The target is a DNA-binding protein from Oscillospiraceae, or possibly one domain of it: MMTLDDLEKIEKEYLIPTQIAPILGCAAYNINVQVKEDKKNGTNSFPFPTILIGTRIRIPKRAFIEVMRHGTAN

The starting binder is an antibody Fv: VH: EVQLQQSGPELVKPGASVKISCKASGYTFTHPLINWVKQSPEKSLEWIGEMNTDTRLTTYNQNFKAKATLTVDQSSSTAYMQLKSLTSEDSAVYYCARLDLESDDGDDKIKDVWGTGTTVTVSS VL: DIQMTQSPASLSASVGATVTITCRTSENVGLSLAWYQQRQGKSPQLLVYAASNLADGVPSRFSGSGSGTQYSLKINSLQSEDVARYYCQHGYRYPLTFGGGTQLEIK

Modelled complex:
């Protein structure tokens, strides 16, 4: 099972849905749907910082880990 | 163009094992997720599991955890599924597939990619 | 596991007709639902993703709708090439599951 400590060891500064899905307890497909529909509709059903490059979802690594460890700062 | 080429048909005896290969070609390795699906007349389509080929993180359908083992040879861009202790209920067509909603580098289109399928026949 | 119930199991319609296939899920899968087409002897192929979005290259006579636990695939102006088996699949959580399929024939 991938852990937050395992994510920290990833050399890239971003994560992709397949890397975080096991930690979130959902399927990577569901993350893709939530992020893309949120952008389309202006909603926030996926509560982590995300960047879309075309159809590709990038989750800033340090921001994701921070939210998972401490929750939303505000 | 992304393609998934699977190994050819297998005719095997009960109790044996088979290893099905799934070779990826025609893409940069930015979509590491490979899924495996069983298609049988009785149960139609069943999801077996998925593997992240970069990290080797694997998620199995619990119904297949004792039956299937997913592996990858990253150097040859080839995913494998081994099926063990075969019975007649394992006779099916097995697919590897990319089922995610992301595209390869430089391609903004949403497409799935399915392997060519591997027919496994377990003789009685 | 999330159970997927497709109906009808089979249907027959004339070229030019409009047909609807339904998929009911045992729990809310939101928009995490896909439709696949499988022609005889071929691998499945994505038609609709995220409940209502057409995959690249899919003719506009196909459309998907629904949310929550009830979903539909609609085919307008049915063509002979649409003879195939159609499956719904949820992508909400693991394990991913498929509907039992619907066989479409031309009469």
């Amino acid at each position: 099972m991938m852990t937050l400590d395992d994510l920290e060891k990833i050399e890239k500064e971003y994560l992709i849905p397949t890397q975080i899905a096991p930690i979130l307890g959902c399927a990577a497909y569901n993350i893709n749907v939530q992020v893309k529909e949120d952008k389309k509709n202006g909603t926030n059903s996926f509560p982590f910082p995300t960047i879309l490059i075309g159809t590709r979802i990038r989750i800033p690594k340090r921001a994701f880990i921070e939210v998972m460890r401490h929750g939303t700062a505000n | 163009e992304v393609q998934l080429q699977q190994s050819g048909p297998e005719l095997v005896k009960p109790g044996a094992s088979v290893k099905i290969s799934c070779k990826a070609s025609g893409y940069t390795f930015t979509h590491p997720l490979i899924n495996w699906v069983k298609q049988s007349p009785e149960k139609s389509l069943e999801w077996i599991g998925e593997m992240n080929t970069d990290t080797r993180l694997t998620t199995y359908n619990q119904n297949f955890k004792a039956k299937a083992t997913l592996t990858v040879d990253q150097s040859s861009s080839t995913a494998y599924m081994q099926l063990k202790s075969l019975t007649s209920e394992d006779s099916a067509v097995y697919y590897c597939a990319r089922l995610d909603l992301e595209s390869d580098d430089g391609d903004d289109k949403i497409k799935d990619v399915w392997g060519t399928g591997t027919t496994v026949t377990v003789s009685s | 596991d999330i159970q997927m119930t497709q109906s009808p199991a089979s249907l027959s319609a004339s070229v030019g007709a409009t047909v609807t296939i339904t998929c009911r899920t045992s729990e809310n899968v939101g928009l995490s639902l896909a439709w696949y087409q499988q022609r005889q002897g071929k691998s499945p192929q994505l038609l609709v993703y995220a409940a209502s979005n057409l995959a690249d290259g899919v003719p506009s006579r196909f459309s998907g709708s629904g949310s929550g636990t009830q979903y539909s695939l609609k085919i307008n102006s049915l063509q002979s090439e649409d003879v195939a088996r159609y499956y719904c699949q949820h992508g909400y959580r693991y394990p991913l599951t498929f509907g039992g399929g619907t066989q479409l024939e031309i009469k």

The site centres on the target's helical stretch from A28 to E37 and the loop residues C26 and A27 leading into it. The light chain covers much of this surface. The heavy chain's third loop, CDR-H3, reaches from that helix to target T55 and the strand residues R56 and I57, while CDR-H1 and CDR-H2 lie against target M2, I16, T18 and P22. Residues are numbered sequentially along each chain, not by an antibody scheme. All structures and binding effects here are computed, not measured.

Trial 1 swaps light-chain Y to R at position 92, and the variant shows essentially unchanged predicted binding. This CDR-L3 tyrosine rests against target N30 and makes a backbone-to-backbone hydrogen bond with target A27. Arginine loses the packing but keeps the bond, so the ring seems dispensable in this setting. The starting sequence remains the working design, the best so far and the basis for the next swap.

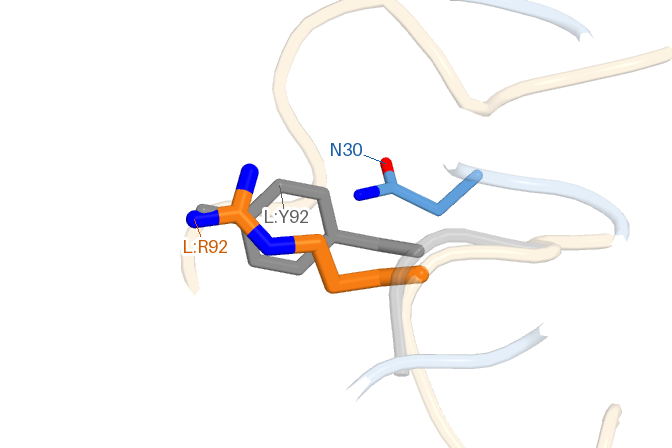
Light-chain Y to R at position 92 beside target N30, with the old side chain gray, the new one orange and the target blue. Here and below, any dashes link polar atoms that lie close in one sampled model; the description keeps to bonds found in a majority of the models.

Trial 2, heavy-chain L to R at position 57, is predicted to bind far more loosely. The leucine, in CDR-H2, packs against target P22, whereas the arginine variant cannot be placed reliably on the target. A long, charged side chain is probably a poor partner for the nonpolar proline ring. Leucine stays.

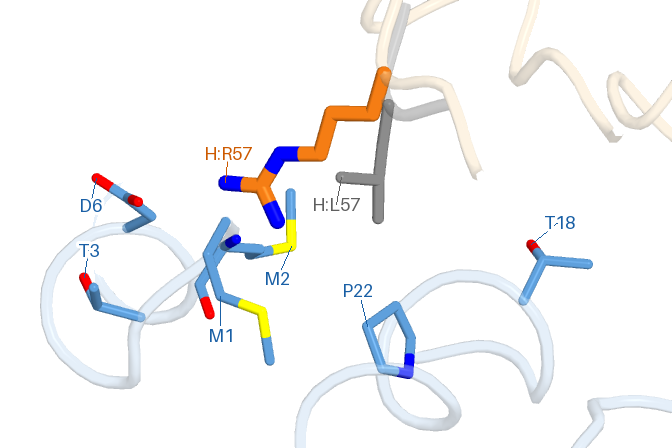
Heavy-chain L to R at position 57, overlaid on the earlier pose near target M2, T18 and P22.

In trial 3, predicted affinity after light-chain Y to F at position 94 is sharply reduced. This CDR-L3 tyrosine lies against target C26 and A27 and hydrogen-bonds to the backbone of target A28. The variant has no trustworthy pose, but phenylalanine lacks only the hydroxyl, which points to that bond as an important anchor. The swap is dropped.

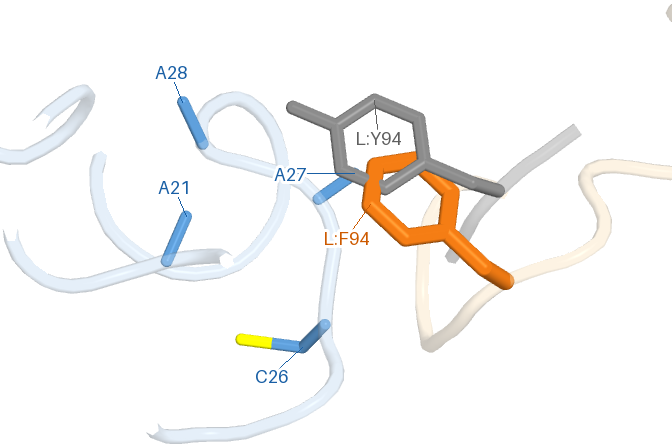
Light-chain Y to F at position 94, with target A21, C26, A27 and A28.

If you swap light-chain Y to V at position 49, as in trial 4, predicted binding goes down. This framework tyrosine only grazes target Y29. Valine packs against that residue, and the backbone of light-chain Y92 gains a hydrogen bond to target N30. These apparent gains do not explain the loss, and the working design keeps its tyrosine.

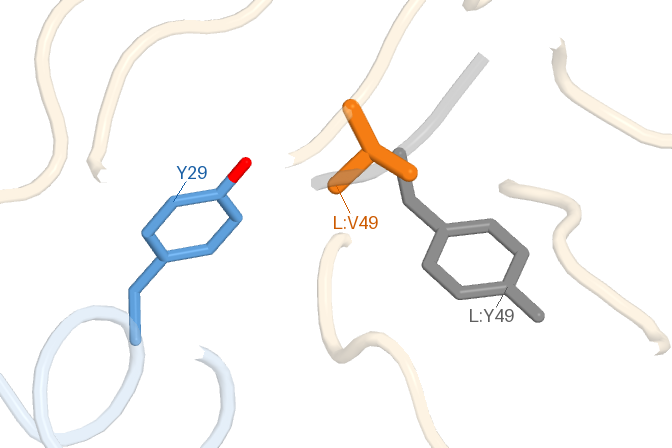
Light-chain Y to V at position 49, next to target Y29.

The trial 5 variant, light-chain L to G at position 96, shows greatly reduced binding in the prediction. The leucine makes only glancing contact with target A27, yet with glycine the binding mode becomes uncertain. Glycine removes the side chain and frees the backbone, so the leucine may matter chiefly as a support for CDR-L3. It is retained.

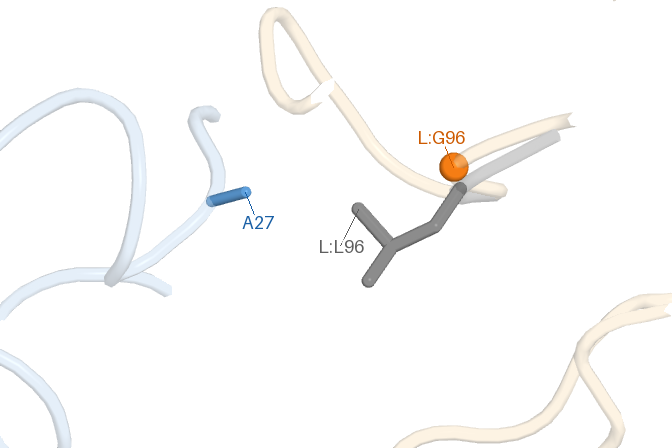
Light-chain L to G at position 96, superimposed on the earlier pose beside target A27.

With light-chain Y to N at position 94, in trial 6, the binder is expected to hold the target much more loosely. No dependable pose emerges. Asparagine can form hydrogen bonds, but it is probably too short to reach the backbone of target A28 as tyrosine does, and it has no ring to lay against C26 and A27. The working design is unchanged.

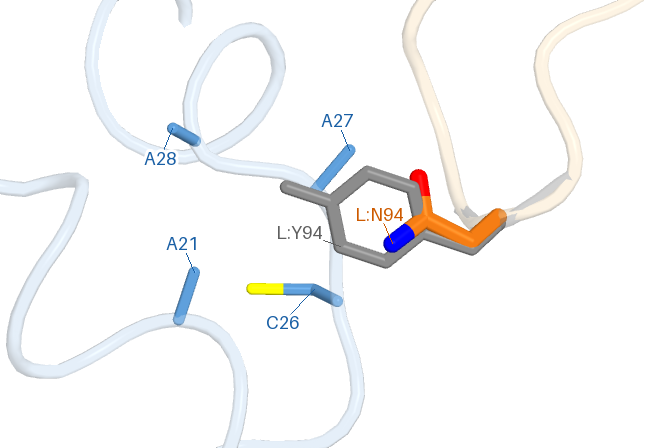
Light-chain Y to N at position 94, overlaid on the earlier pose with target A21, C26, A27 and A28.

In trial 7, computed affinity after heavy-chain S to A at position 103 is about the same. This CDR-H3 serine hydrogen-bonds to target T55 through both its backbone and its hydroxyl. Alanine keeps the backbone bond, and elsewhere the backbone of light-chain Y92 picks up a bond to target N30. Either the hydroxyl contributes little or that gain offsets its loss. The swap is not carried forward.

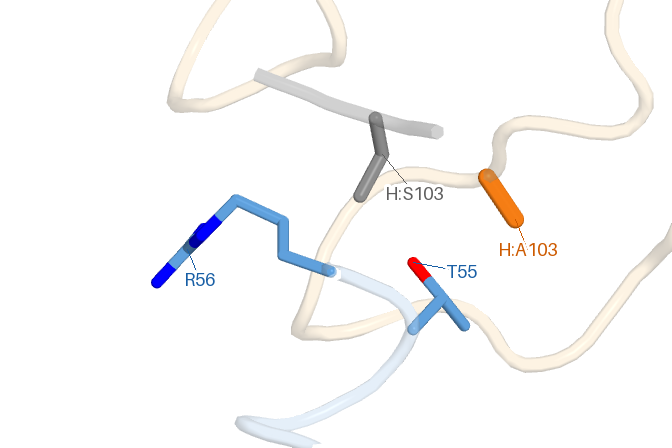
Heavy-chain S to A at position 103, with target T55 and R56.

Swap heavy-chain D to A at position 107, as trial 8 does, and predicted binding stays put. Both residues merely brush target T55 from CDR-H3, suggesting that the negative charge here does little for the interface. A hydrogen bond appears between heavy-chain T30 and target R56 without any evident net benefit. Aspartate remains.

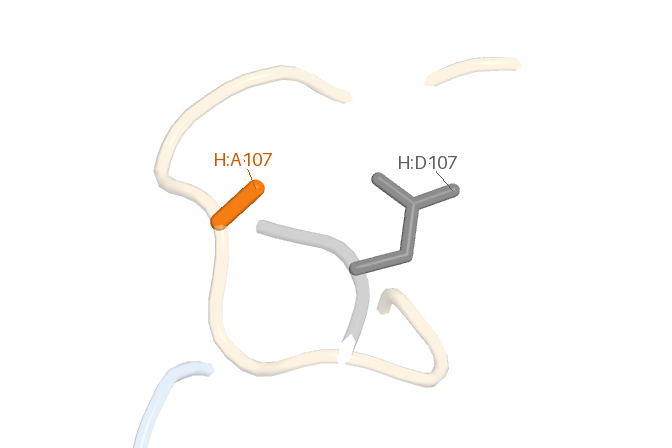
Heavy-chain D to A at position 107, with the old binder laid onto the new pose and no target residue near enough to draw.

Trial 9 swaps light-chain R to M at position 93, and the variant shows much the same modelled binding. Arginine and methionine alike skim target G25, C26 and A27 from CDR-L3. Both are long and flexible, and the positive charge appears unnecessary beside this uncharged loop. The working design keeps arginine.

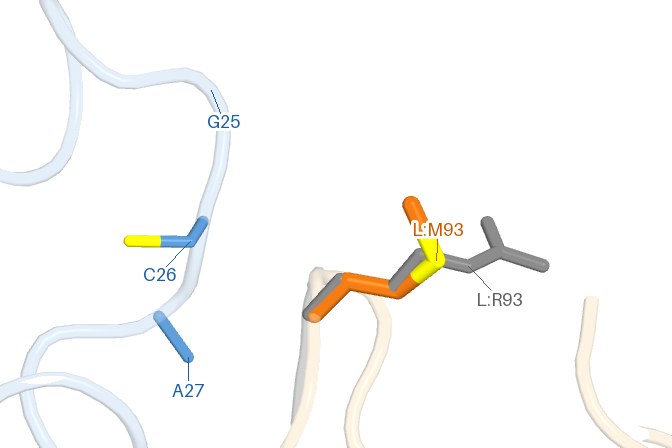
Light-chain R to M at position 93, alongside target G25, C26 and A27.

Trial 10, heavy-chain L to V at position 101, is predicted to bind more loosely. From CDR-H3, the leucine nestles against Y29 and N32 on the target helix, while its backbone hydrogen-bonds to target K36. The valine variant's pose is uncertain. Valine is still hydrophobic, but it is shorter and branches closer to the backbone, so it may fall short of the helix or disturb the loop. The swap is set aside.

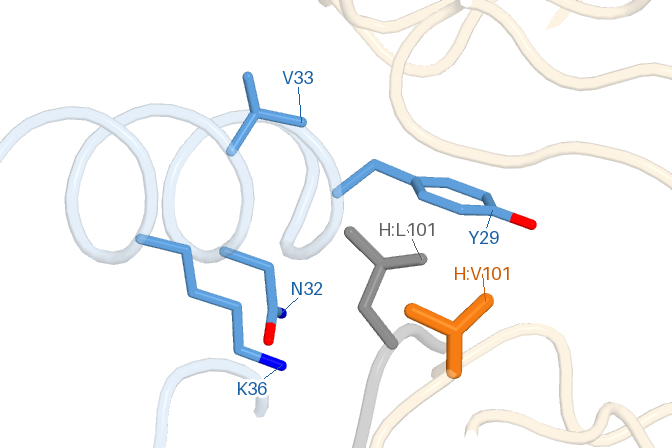
Heavy-chain L to V at position 101, with target Y29, N32, V33 and K36.

In trial 11, expected affinity after heavy-chain L to A at position 57 is reduced. There is no reliable pose to inspect, but a methyl group is unlikely to replace leucine's contact with target P22. The penalty is milder than with arginine, which would fit a position that favors nonpolar bulk and tolerates a small residue better than a long, charged one. Leucine stays again.

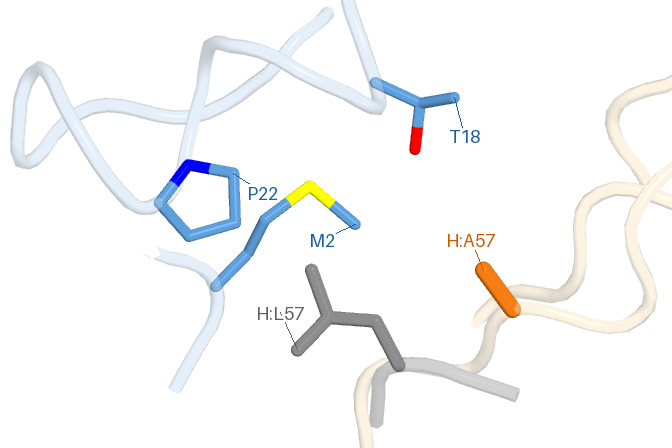
Heavy-chain L to A at position 57, near target M2, T18 and P22.

If you swap heavy-chain S to N at position 103, as in trial 12, predicted binding goes up. The serine hydroxyl's bond to target T55 disappears, but the backbone at 103 now hydrogen-bonds to target R56 as well as T55. Since the new contact comes from the main chain, asparagine may help by favoring a loop shape that suits the start of the target strand, an effect not seen with alanine. N103 enters the working design.

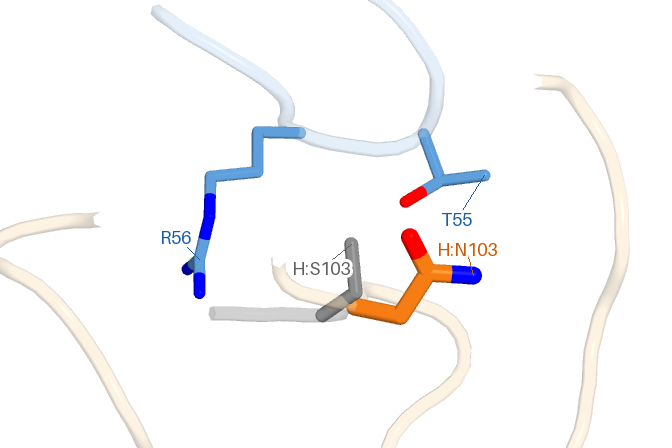
Heavy-chain S to N at position 103, with target T55 and R56.

The trial 13 variant, light-chain Y to R at position 94, shows far weaker predicted binding than the new working design and is discarded. It settles into no convincing pose. Arginine has length and hydrogen-bond donors, but presumably cannot reproduce tyrosine's fit against target C26, A27 and A28. Taken with phenylalanine and asparagine, this suggests that the position needs a hydroxyl held in place by a rigid ring.

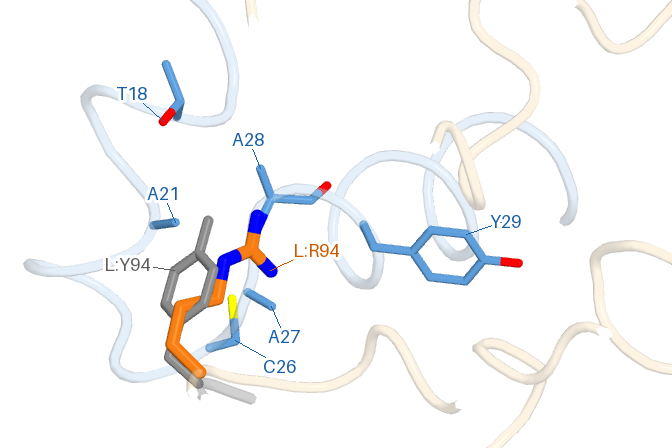
Light-chain Y to R at position 94, superimposed on the earlier pose with target T18, A21 and C26 through Y29.

Trial 14 repeats light-chain Y to R at position 92, now alongside heavy-chain N103, and the binder is predicted to hold the target far more loosely. Tyrosine still packs against target N30 and shares a backbone bond with A27, but this time the arginine variant cannot be placed with confidence. The swap is neutral in trial 1, and the two backgrounds differ only at heavy-chain position 103. The contacts do not account for the difference, which warns against assuming that a tolerated swap will transfer between designs. Tyrosine is kept.

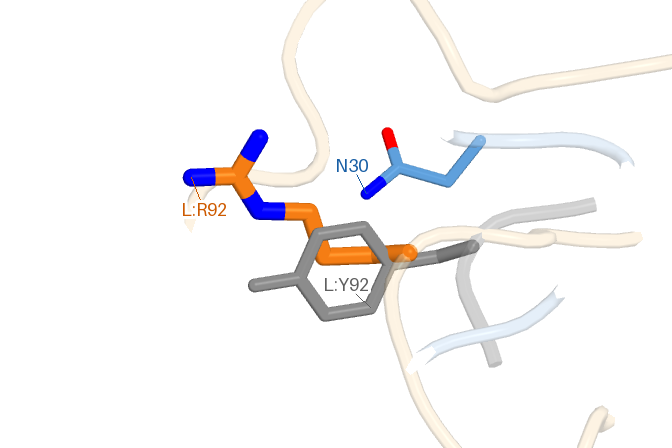
Light-chain Y to R at position 92, beside target N30.

In trial 15, modelled affinity after light-chain G to S at position 91 is greatly reduced. This CDR-L3 glycine makes a main-chain hydrogen bond with the backbone of target N30, and the serine variant has no well-defined pose. Such a close approach may leave no room for a side chain, or may need backbone angles that glycine adopts most easily. Glycine remains.

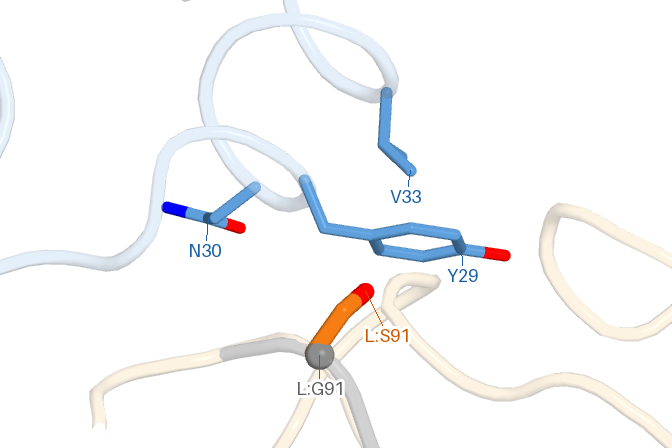
Light-chain G to S at position 91, overlaid on the earlier pose with target Y29, N30 and V33.

Swap heavy-chain N to H at position 52, as trial 16 does, and predicted binding goes up substantially. The CDR-H2 asparagine scarcely reaches target I16 and T18, whereas histidine packs against I16. Its larger, flat ring plausibly covers the isoleucine's hydrocarbon surface better than a small amide can, while staying polar enough to tolerate solvent. H52 joins the working design.

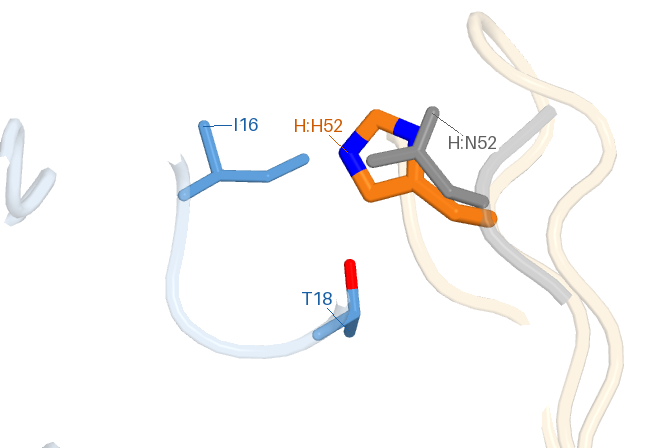
Heavy-chain N to H at position 52, with target I16 and T18.

The best design overall carries heavy-chain S to N at position 103 and N to H at position 52: VH: EVQLQQSGPELVKPGASVKISCKASGYTFTHPLINWVKQSPEKSLEWIGEMHTDTRLTTYNQNFKAKATLTVDQSSSTAYMQLKSLTSEDSAVYYCARLDLENDDGDDKIKDVWGTGTTVTVSS VL: DIQMTQSPASLSASVGATVTITCRTSENVGLSLAWYQQRQGKSPQLLVYAASNLADGVPSRFSGSGSGTQYSLKINSLQSEDVARYYCQHGYRYPLTFGGGTQLEIK

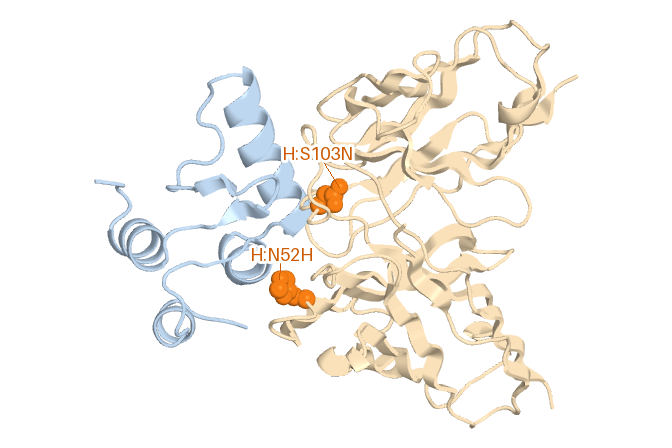
The whole final complex, with the target pale blue, the binder pale orange and the side chains that differ from the start as orange spheres.

This design is predicted to bind far better than the starting one, and its interface is modelled with confidence. Several heavy-chain contacts have shifted. L57 now lies against target T18 and Q19, and D104 replaces D105 in the salt bridge to target R56. N103 retains its backbone bond to target T55 but not to R56, so that bond from trial 12 should not be given too much weight. On the light chain, R93 now packs against target C26, and N53 hydrogen-bonds to target E37 and K40.

For this target, the predictions favor a CDR-L3 that fits closely along the stretch from C26 to N30. On the light chain, that means glycine at 91, tyrosine with its hydroxyl at 94, leucine at 96 as a likely support, and tyrosine as the safer choice at 92. On the heavy chain, they favor histidine at 52 against target I16, full-sized leucines at 57 and 101, and asparagine at 103 beside target T55. Heavy-chain E102, bonded to target N32 and the I57 backbone, and light-chain S32 and A50, on the target helix, also carry the modelled interface, though no swap tests them. Removing the charge at heavy-chain 107 or light-chain 93 makes little predicted difference in the starting design. The predictions argue against shortening those leucines, putting arginine at heavy-chain 57, and, on the light chain, placing valine at 49, adding a side chain at 91 or replacing the tyrosine at 94.